The target is ribosomal RNA small subunit methyltransferase G from Rhodobacterales, or possibly one domain of it: MEMQNVSRETEALFRSFESLVGKWSPRINLVSKSDLSNVYSRHIIDSKQVYQVDWNWSSWIDIGSGGGFPGIVVAILAKEFNPGGKVVLVESDKRKCAFLRTAIRELDLPAQALGQRIEDVPSQPFDIVSARALAPLGALFGLSERFLHEATTLGFPKGKKWQEEIELASRQWLFDYEAVQSKTDPESRILIIRNLRPIEDK

The starting design is a minibinder of 73 residues: DEEERRARRRFFRSLARNSFLMRLQFLKDAAEDGEGEAGVRRALSWFLFFLFRNAERRFLLWFRYDRRRRGLQ

This is the structural model for those sequences.
């Protein structure tokens, strides 16, 4: 599913977020040095692809949010496309979490940052779970399990080894998936996962 | 059966406790962020949102848990 064009207001929010990343990243390493000159074209555009406009959701959790990819990008899109939606960002690094809170406040986003380890966040169901570049897929499934309900959808950007990750995760998990080709990298996919549950040992 | 009723009661107590702890975290973050009254109002809005959301969805959550507890797919 491709993201539709956004309003001028939403684009301005993306540019403001890009500016914040540029200001903070030299001190707290939100993106690599090589990525500082292309935050918009690389990280923001890549993160926009996780958001599917036809998804019906009220609660979204982004685990291991880091510099806000995709979590802050999702919250910006939600202002335009789902104003009632709420986005929770989990990031245990205190400096990165402070950055996320600054971005949320300055851009007036429908989001909250939690400065906790993912494993320490109490179980709470969410409609959407996302993560980027946090862990191999099977490990992401384990971290996500506490946030699932029957209809939860998970969105995970993955690089060129996404098929291998699917094969490995399938040894321990049952799920349906769709691999949407990335517009920014033909070898990358956005993995959309549904009906995730562990294989029971009986 | 009686075993199922006890399991369901324990599940809903755990869900209520975990949901309450999650909602408290929003208030803790508001206090740490130093946003004052506006931050507290925002945290309370999120507190209520998840309270009602969990009440709305509690049977879906139970059915997922119950299938796993019984070893069903």
């Amino acid at each position: 599913m491709e993201m539709q064009n956004v309003s001028r207001e939403t684009e301005a929010l993306f540019r403001s977020f890009e500016s914040l990343v540029g200001k903070w990243s030299p001190r707290i390493n939100l993106v690599s040095k090589s990525d500082l000159s292309n935050v918009y074209s690389r990280h923001i555009i890549d993160s926009k692809q996780v958001y599917q406009v036809d998804w019906n959701w009220s609660s979204w959790i982004d685990i291991g949010s880091g510099g806000g990819f995709p979590g802050i990008v999702v919250a910006i899109l939600a202002k335009e496309f789902n104003p009632g939606g709420k986005v929770v960002l989990v990031e245990s690094d205190k400096r990165k979490c402070a950055f996320l809170r600054t971005a949320i406040r300055e851009l007036d986003l429908p989001a909250q940052a939690l400065g906790q380890r993912i494993e320490d966040v109490p179980s709470q169901p969410f409609d959407i779970v996302s993560a980027r570049a946090l862990a191999p897929l099977g490990a992401l499934f384990g971290l996500s399990e506490r946030f699932l309900h029957e209809a939860t959808t998970l969105g995970f950007p993955k690089g060129k080894k996404w098929q291998e990750e699917i094969e490995l995760a399938s040894r321990q998990w049952l799920f349906d998936y769709e691999a949407v080709q990335s517009k920014t990298d033909p070898e990358s996919r956005i993995l959309i996962i549904r009906n995730l549950r562990p294989i029971e040992d009986k | 059966d009686e075993e199922e009723r006890r399991a369901r009661r324990r599940f809903f107590r755990s869900l209520a406790r975990n949901s309450f702890l999650m909602r408290l975290q929003f208030l803790k973050d508001a206090a740490e962020d130093g946003e004052g009254e506006a931050g507290v109002r925002r945290a309370l809005s999120w507190f209520l949102f998840f309270l009602f959301r969990n009440a709305e969805r509690r049977f879906l959550l139970w059915f997922r848990y119950d299938r796993r507890r019984r070893g069903l797919q």

The site spans the target's strands around V88 and L114, an adjacent helix bearing R101, and the loops at P122–D127 and L148–A151. Binder helices 1 and 2 cover the strands and part of the first loop, while helix 3 reaches toward target H149 and E150. All structures and effects described here come from computational prediction, and none has been measured.

## Candidate 1: F26T and S45D

In the starting design, binder F26 on helix 1 rests against target V88, Q112 and L114, while S45 on helix 2 grazes target K86. The F26T/S45D variant's affinity is estimated to be far lower than that of the starting design, which remains the current lead. The variant cannot be placed reliably on the target. Removing an aromatic ring from a largely nonpolar patch is a plausible cause, although the added negative charge may also contribute.

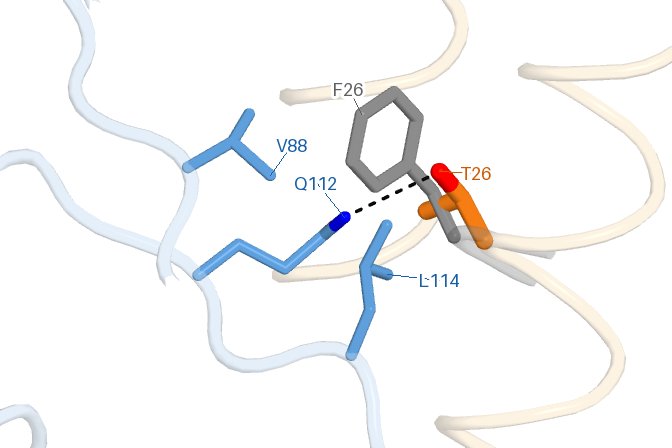
F26T is shown with target V88, Q112 and L114, with the old side chain in gray, the new one in orange and target residues in blue. Dashes in these pictures mark polar contacts in a single prediction; a bond that most other predictions lack is treated as absent in the text.

## Candidate 2: R64D

Binder R64 on helix 3 lies against target L148, H149 and E150 and hydrogen bonds to the backbone of L196. If tested, R64D is expected to come out about level with the current lead, and it is not kept. The aspartate hydrogen bonds to the backbone of target E150 but sits near its like charge, and binder R68 loses contact with target E145 and P198. The original contacts therefore appear dispensable.

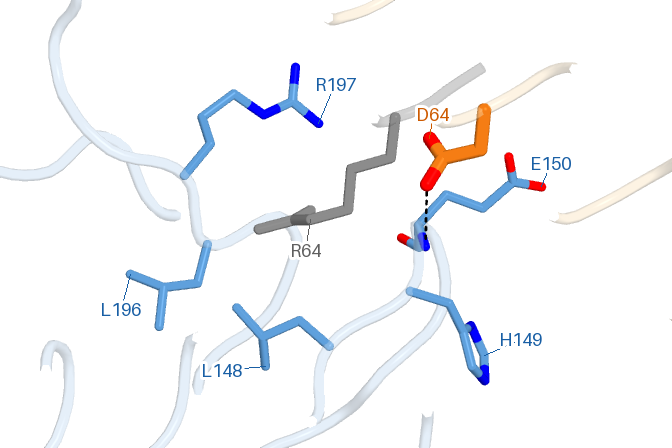
R64D is shown with target L148, H149, E150, L196 and R197.

## Candidate 3: R42L

From helix 2, binder R42 hydrogen bonds to the target backbone at L109 and A111. R42L can be regarded as a predicted downgrade to binding and is discarded. No dependable bound arrangement emerges. Leucine is shorter and its side chain cannot donate hydrogen bonds, which suggests that a long polar residue suits this position better.

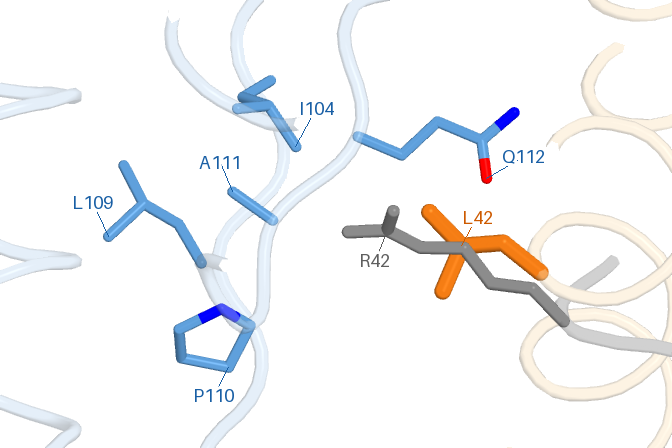
R42L is shown with target I104 and L109–Q112.

## Candidate 4: G71Y

Binder G71, in the terminal loop, only brushes target E200 and K202. The G71Y variant's affinity is estimated to be lower than that of the current lead, which stands. Its position on the target is uncertain, so contacts cannot explain the loss. The tail may need glycine's flexibility or small size.

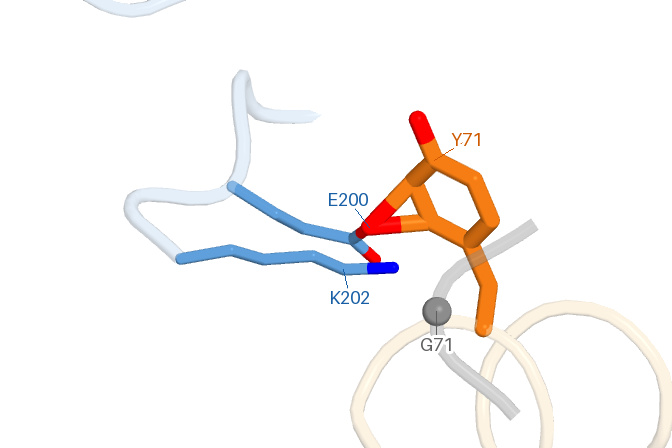
G71Y is shown with target E200 and K202.

## Candidate 5: S19N

Binder S19 on helix 1 makes marginal contact with target S123 and Q124. In a test, S19N is predicted to finish roughly level with the current lead, and it is not retained. The asparagine just reaches Q124, while binder R53 gains a hydrogen bond to target S59 and binder W46 leaves target P110. Exchanging these small polar residues seems to matter little.

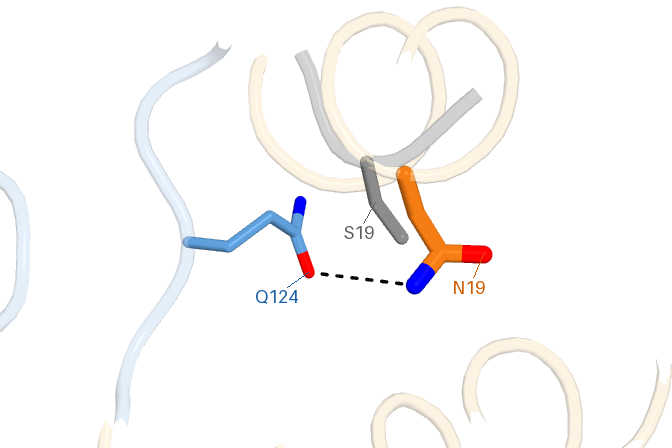
S19N is shown beside target Q124.

## Candidate 6: E32W

Binder E32 on helix 1 has no persistent contact with the target. E32W is best read as neutral for predicted binding and is set aside. Tryptophan also finds no steady partner, so its large ring presumably adds little buried surface.

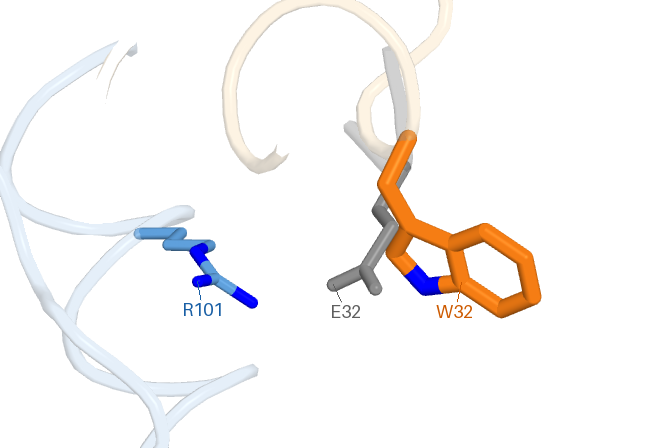
E32W is shown with target R101.

## Candidate 7: D29N

Binder D29 on helix 1 forms a salt bridge with target R101. The D29N variant's affinity is estimated to be far higher than that of the current lead, which it replaces. The asparagine hydrogen bonds to target R101, Q112 and the backbone of A113. Binder E32 takes up a salt bridge with R101, while binder R67 loses its bridge to target E150. An amide can both donate and accept hydrogen bonds, which probably suits this stretch of strand better than a carboxylate that only accepts them.

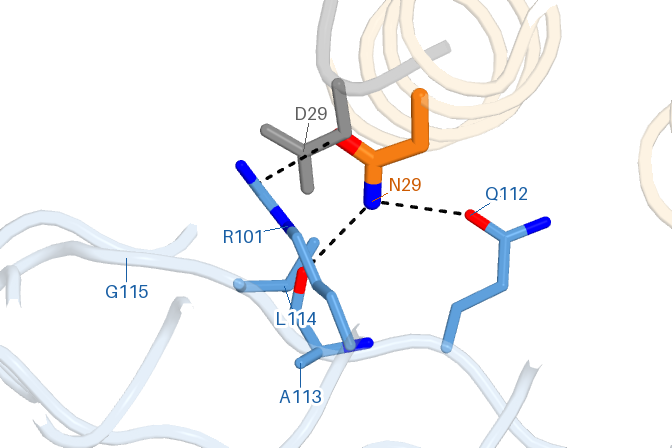
D29N is shown with target R101 and Q112–G115.

## Candidate 8: L21Y and Q73I

Binder L21 on helix 1 sits against target P122, and the terminal Q73 has no lasting contact. If tested, L21Y/Q73I is expected to fall far behind the current lead, so both edits are dropped. Tyrosine only skims P122, and isoleucine remains unengaged. Binder S19 gains a hydrogen bond to target Q124, but the bridge from binder E32 to target R101 disappears. A poorer fit against the proline is a likely cause, though the edits are not separated.

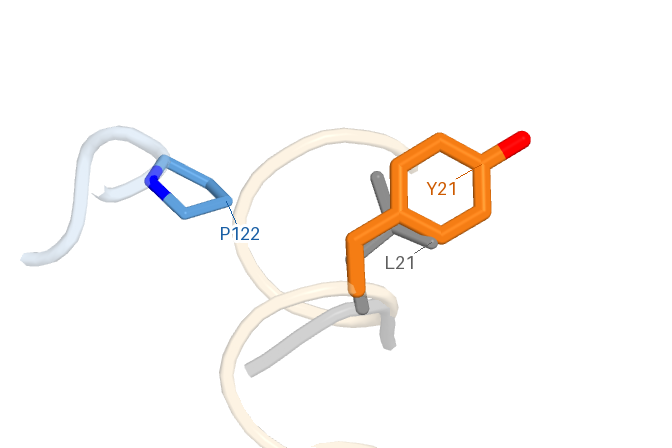
L21Y is shown beside target P122.

## Candidate 9: N54G

Binder N54, in the loop between helices 2 and 3, hydrogen bonds to target Q124. N54G amounts to a large downgrade in predicted binding and is rejected. Glycine retains only slight contact with Q124. The lost hydrogen bond may be responsible, perhaps together with a looser connection between the helices.

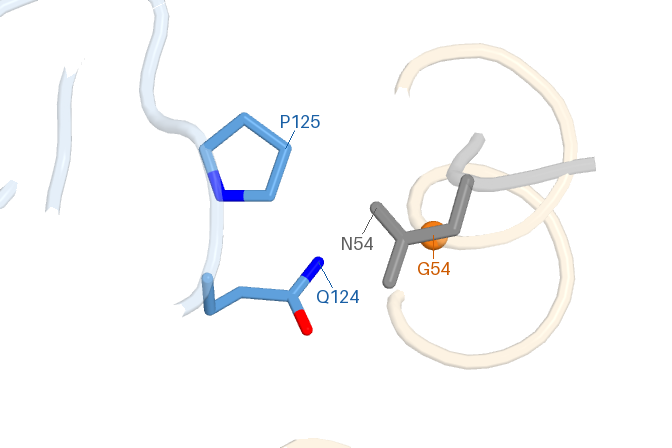
N54G is shown with target Q124 and P125.

## Candidate 10: R42K

In the current lead, binder R42 makes only glancing contact with target Q112. The R42K variant's affinity is estimated to be close to that of the lead, and arginine stays. Lysine hydrogen bonds to the backbone of target A111. Alongside the leucine result, this suggests that either long, positively charged side chain will serve.

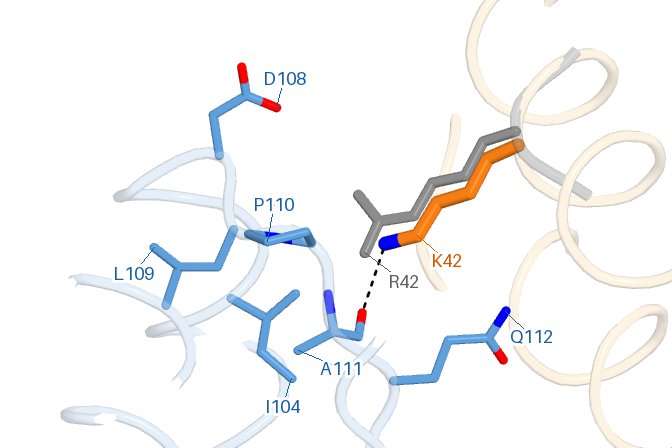
R42K is shown with target I104 and D108–Q112.

## Candidate 11: W46F

Binder W46 on helix 2 lies across target K86, V87, V88, A111 and Q112. If tested, W46F is predicted to come out ahead of the current lead, and it is carried forward with D29N. Phenylalanine preserves most of this packing, giving up V87 and reaching P110. The smaller ring may settle more easily against the strands while still covering their nonpolar surface.

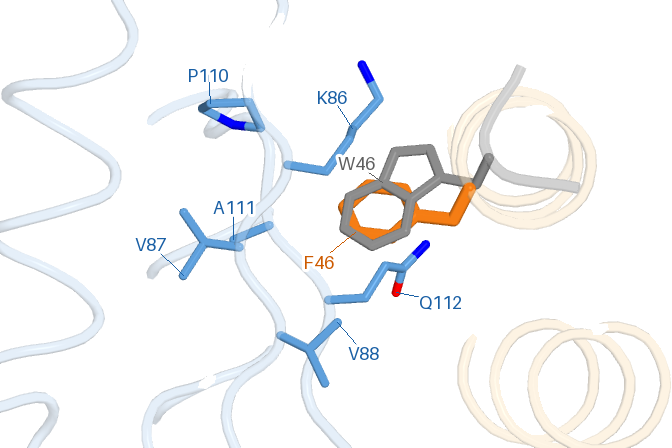
W46F is shown with target K86–V88 and P110–Q112.

## Candidate 12: R23F and Y65W

Binder R23 on helix 1 has no stable target contact, whereas Y65 on helix 3 meets target L148, H149, E150 and R197. The R23F/Y65W pair can be viewed as an upgrade to predicted binding, and both edits enter the current lead. F23 also lacks a steady partner. W65 keeps the packing at L148–E150, exchanges R197 for E145 and hydrogen bonds to the backbone of L196. The broad indole and its NH donor offer the more evident explanation, but neither edit is assessed alone.

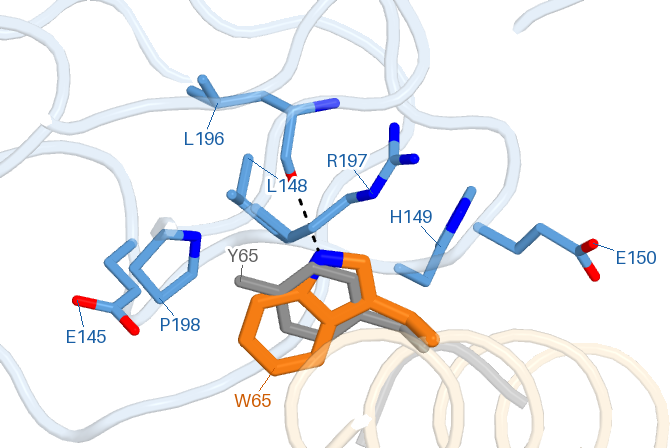
Y65W is shown with target E145, L148–E150 and L196–P198.

## Candidate 13: L61Y and R70E

On helix 3, binder L61 touches target H149 and A151 and shares a backbone hydrogen bond with E150, while binder R70 grazes target E200. The L61Y/R70E variant's affinity is estimated to be far lower than that of the current lead, and neither edit is kept. Tyrosine contacts H149–A151 without the backbone bond, and E70 has no steady contact.

Elsewhere, binder F11, M22 and W65 lose their packing against target P125, L114 and E145, respectively, although M22 gains target Q124 and binder N54 bonds to the P125 backbone. The bulky ring may shift the whole binder, but the charge reversal could also contribute.

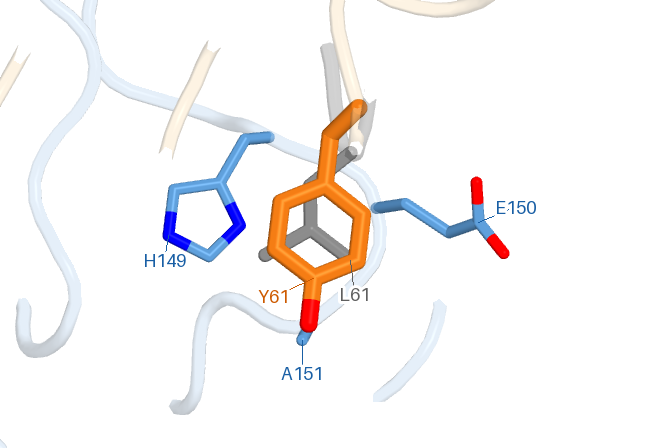
L61Y is shown with target H149, E150 and A151.

## Candidate 14: S45Y and R68M

Binder S45 now hydrogen bonds to target K86, and binder R68 on helix 3 lies near the like charge of target R197. In a test, S45Y/R68M is expected to finish about even with the current lead, and it is not adopted. Methionine rests against R197, while tyrosine makes no steady contact. Binder N54 gains a hydrogen bond to target S58, and binder F46 loses target V88. Relief of repulsion may offset the lost contacts, or both edits may matter little.

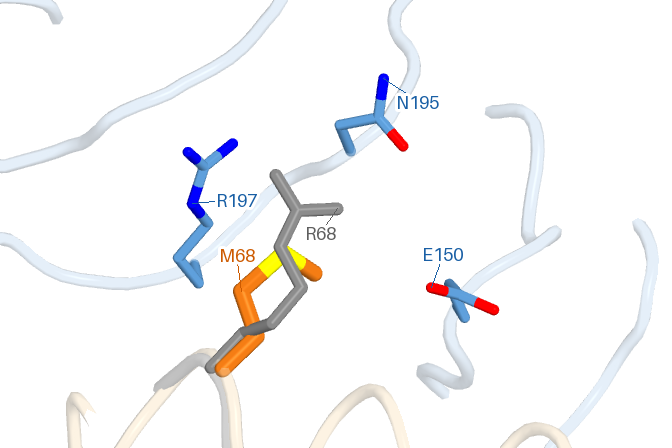
R68M is shown with target E150, N195 and R197.

## Candidate 15: L61Q

Binder L61, with its contacts to target H149 and A151 and its backbone bond to E150, is here edited alone. L61Q can be considered neutral for predicted binding, and leucine is retained. Glutamine preserves the backbone bond and both touches and hydrogen bonds to H149. Fit and backbone pairing may therefore matter more here than hydrophobicity.

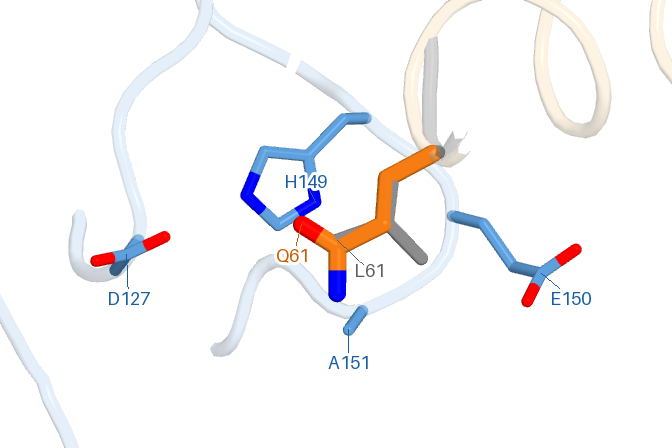
L61Q is shown with target D127 and H149–A151.

## The final design and what the target favors

The best design is candidate 12, which carries R23F, D29N, W46F and Y65W and is predicted to bind far better than the start: DEEERRARRRFFRSLARNSFLMFLQFLKNAAEDGEGEAGVRRALSFFLFFLFRNAERRFLLWFRWDRRRRGLQ

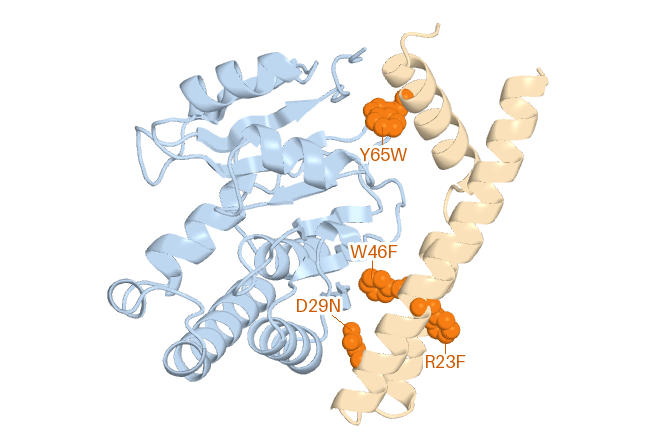
The final complex is shown with the target in pale blue, the binder in pale orange and the side chains that differ from the start as orange spheres.

The predictions favor a nonpolar center, with binder L21, M22, F26, F46 and F50 covering target V88, L114, P122 and F126, and with phenylalanine preferred to tryptophan at 46. Around it they favor hydrogen bonding side chains: above all asparagine at binder position 29 for the target backbone at A113, along with asparagine at 54 and arginine or lysine at 42. Binder D33 adds salt bridges to target R101 and R105, although its contribution is untested. On helix 3, leucine or glutamine at 61 preserves backbone pairing with target E150, and tryptophan at 65, favored together with F23, reaches target E145 and L196.

The predictions argue against leucine at binder position 42, glycine at 54 and tyrosine at 71. They also disfavor the pairs F26T/S45D, L21Y/Q73I and L61Y/R70E, which suggests caution in shrinking a central aromatic residue or replacing a packed leucine with tyrosine. Bulk that finds no target surface, as with tryptophan at 32, brings no predicted gain.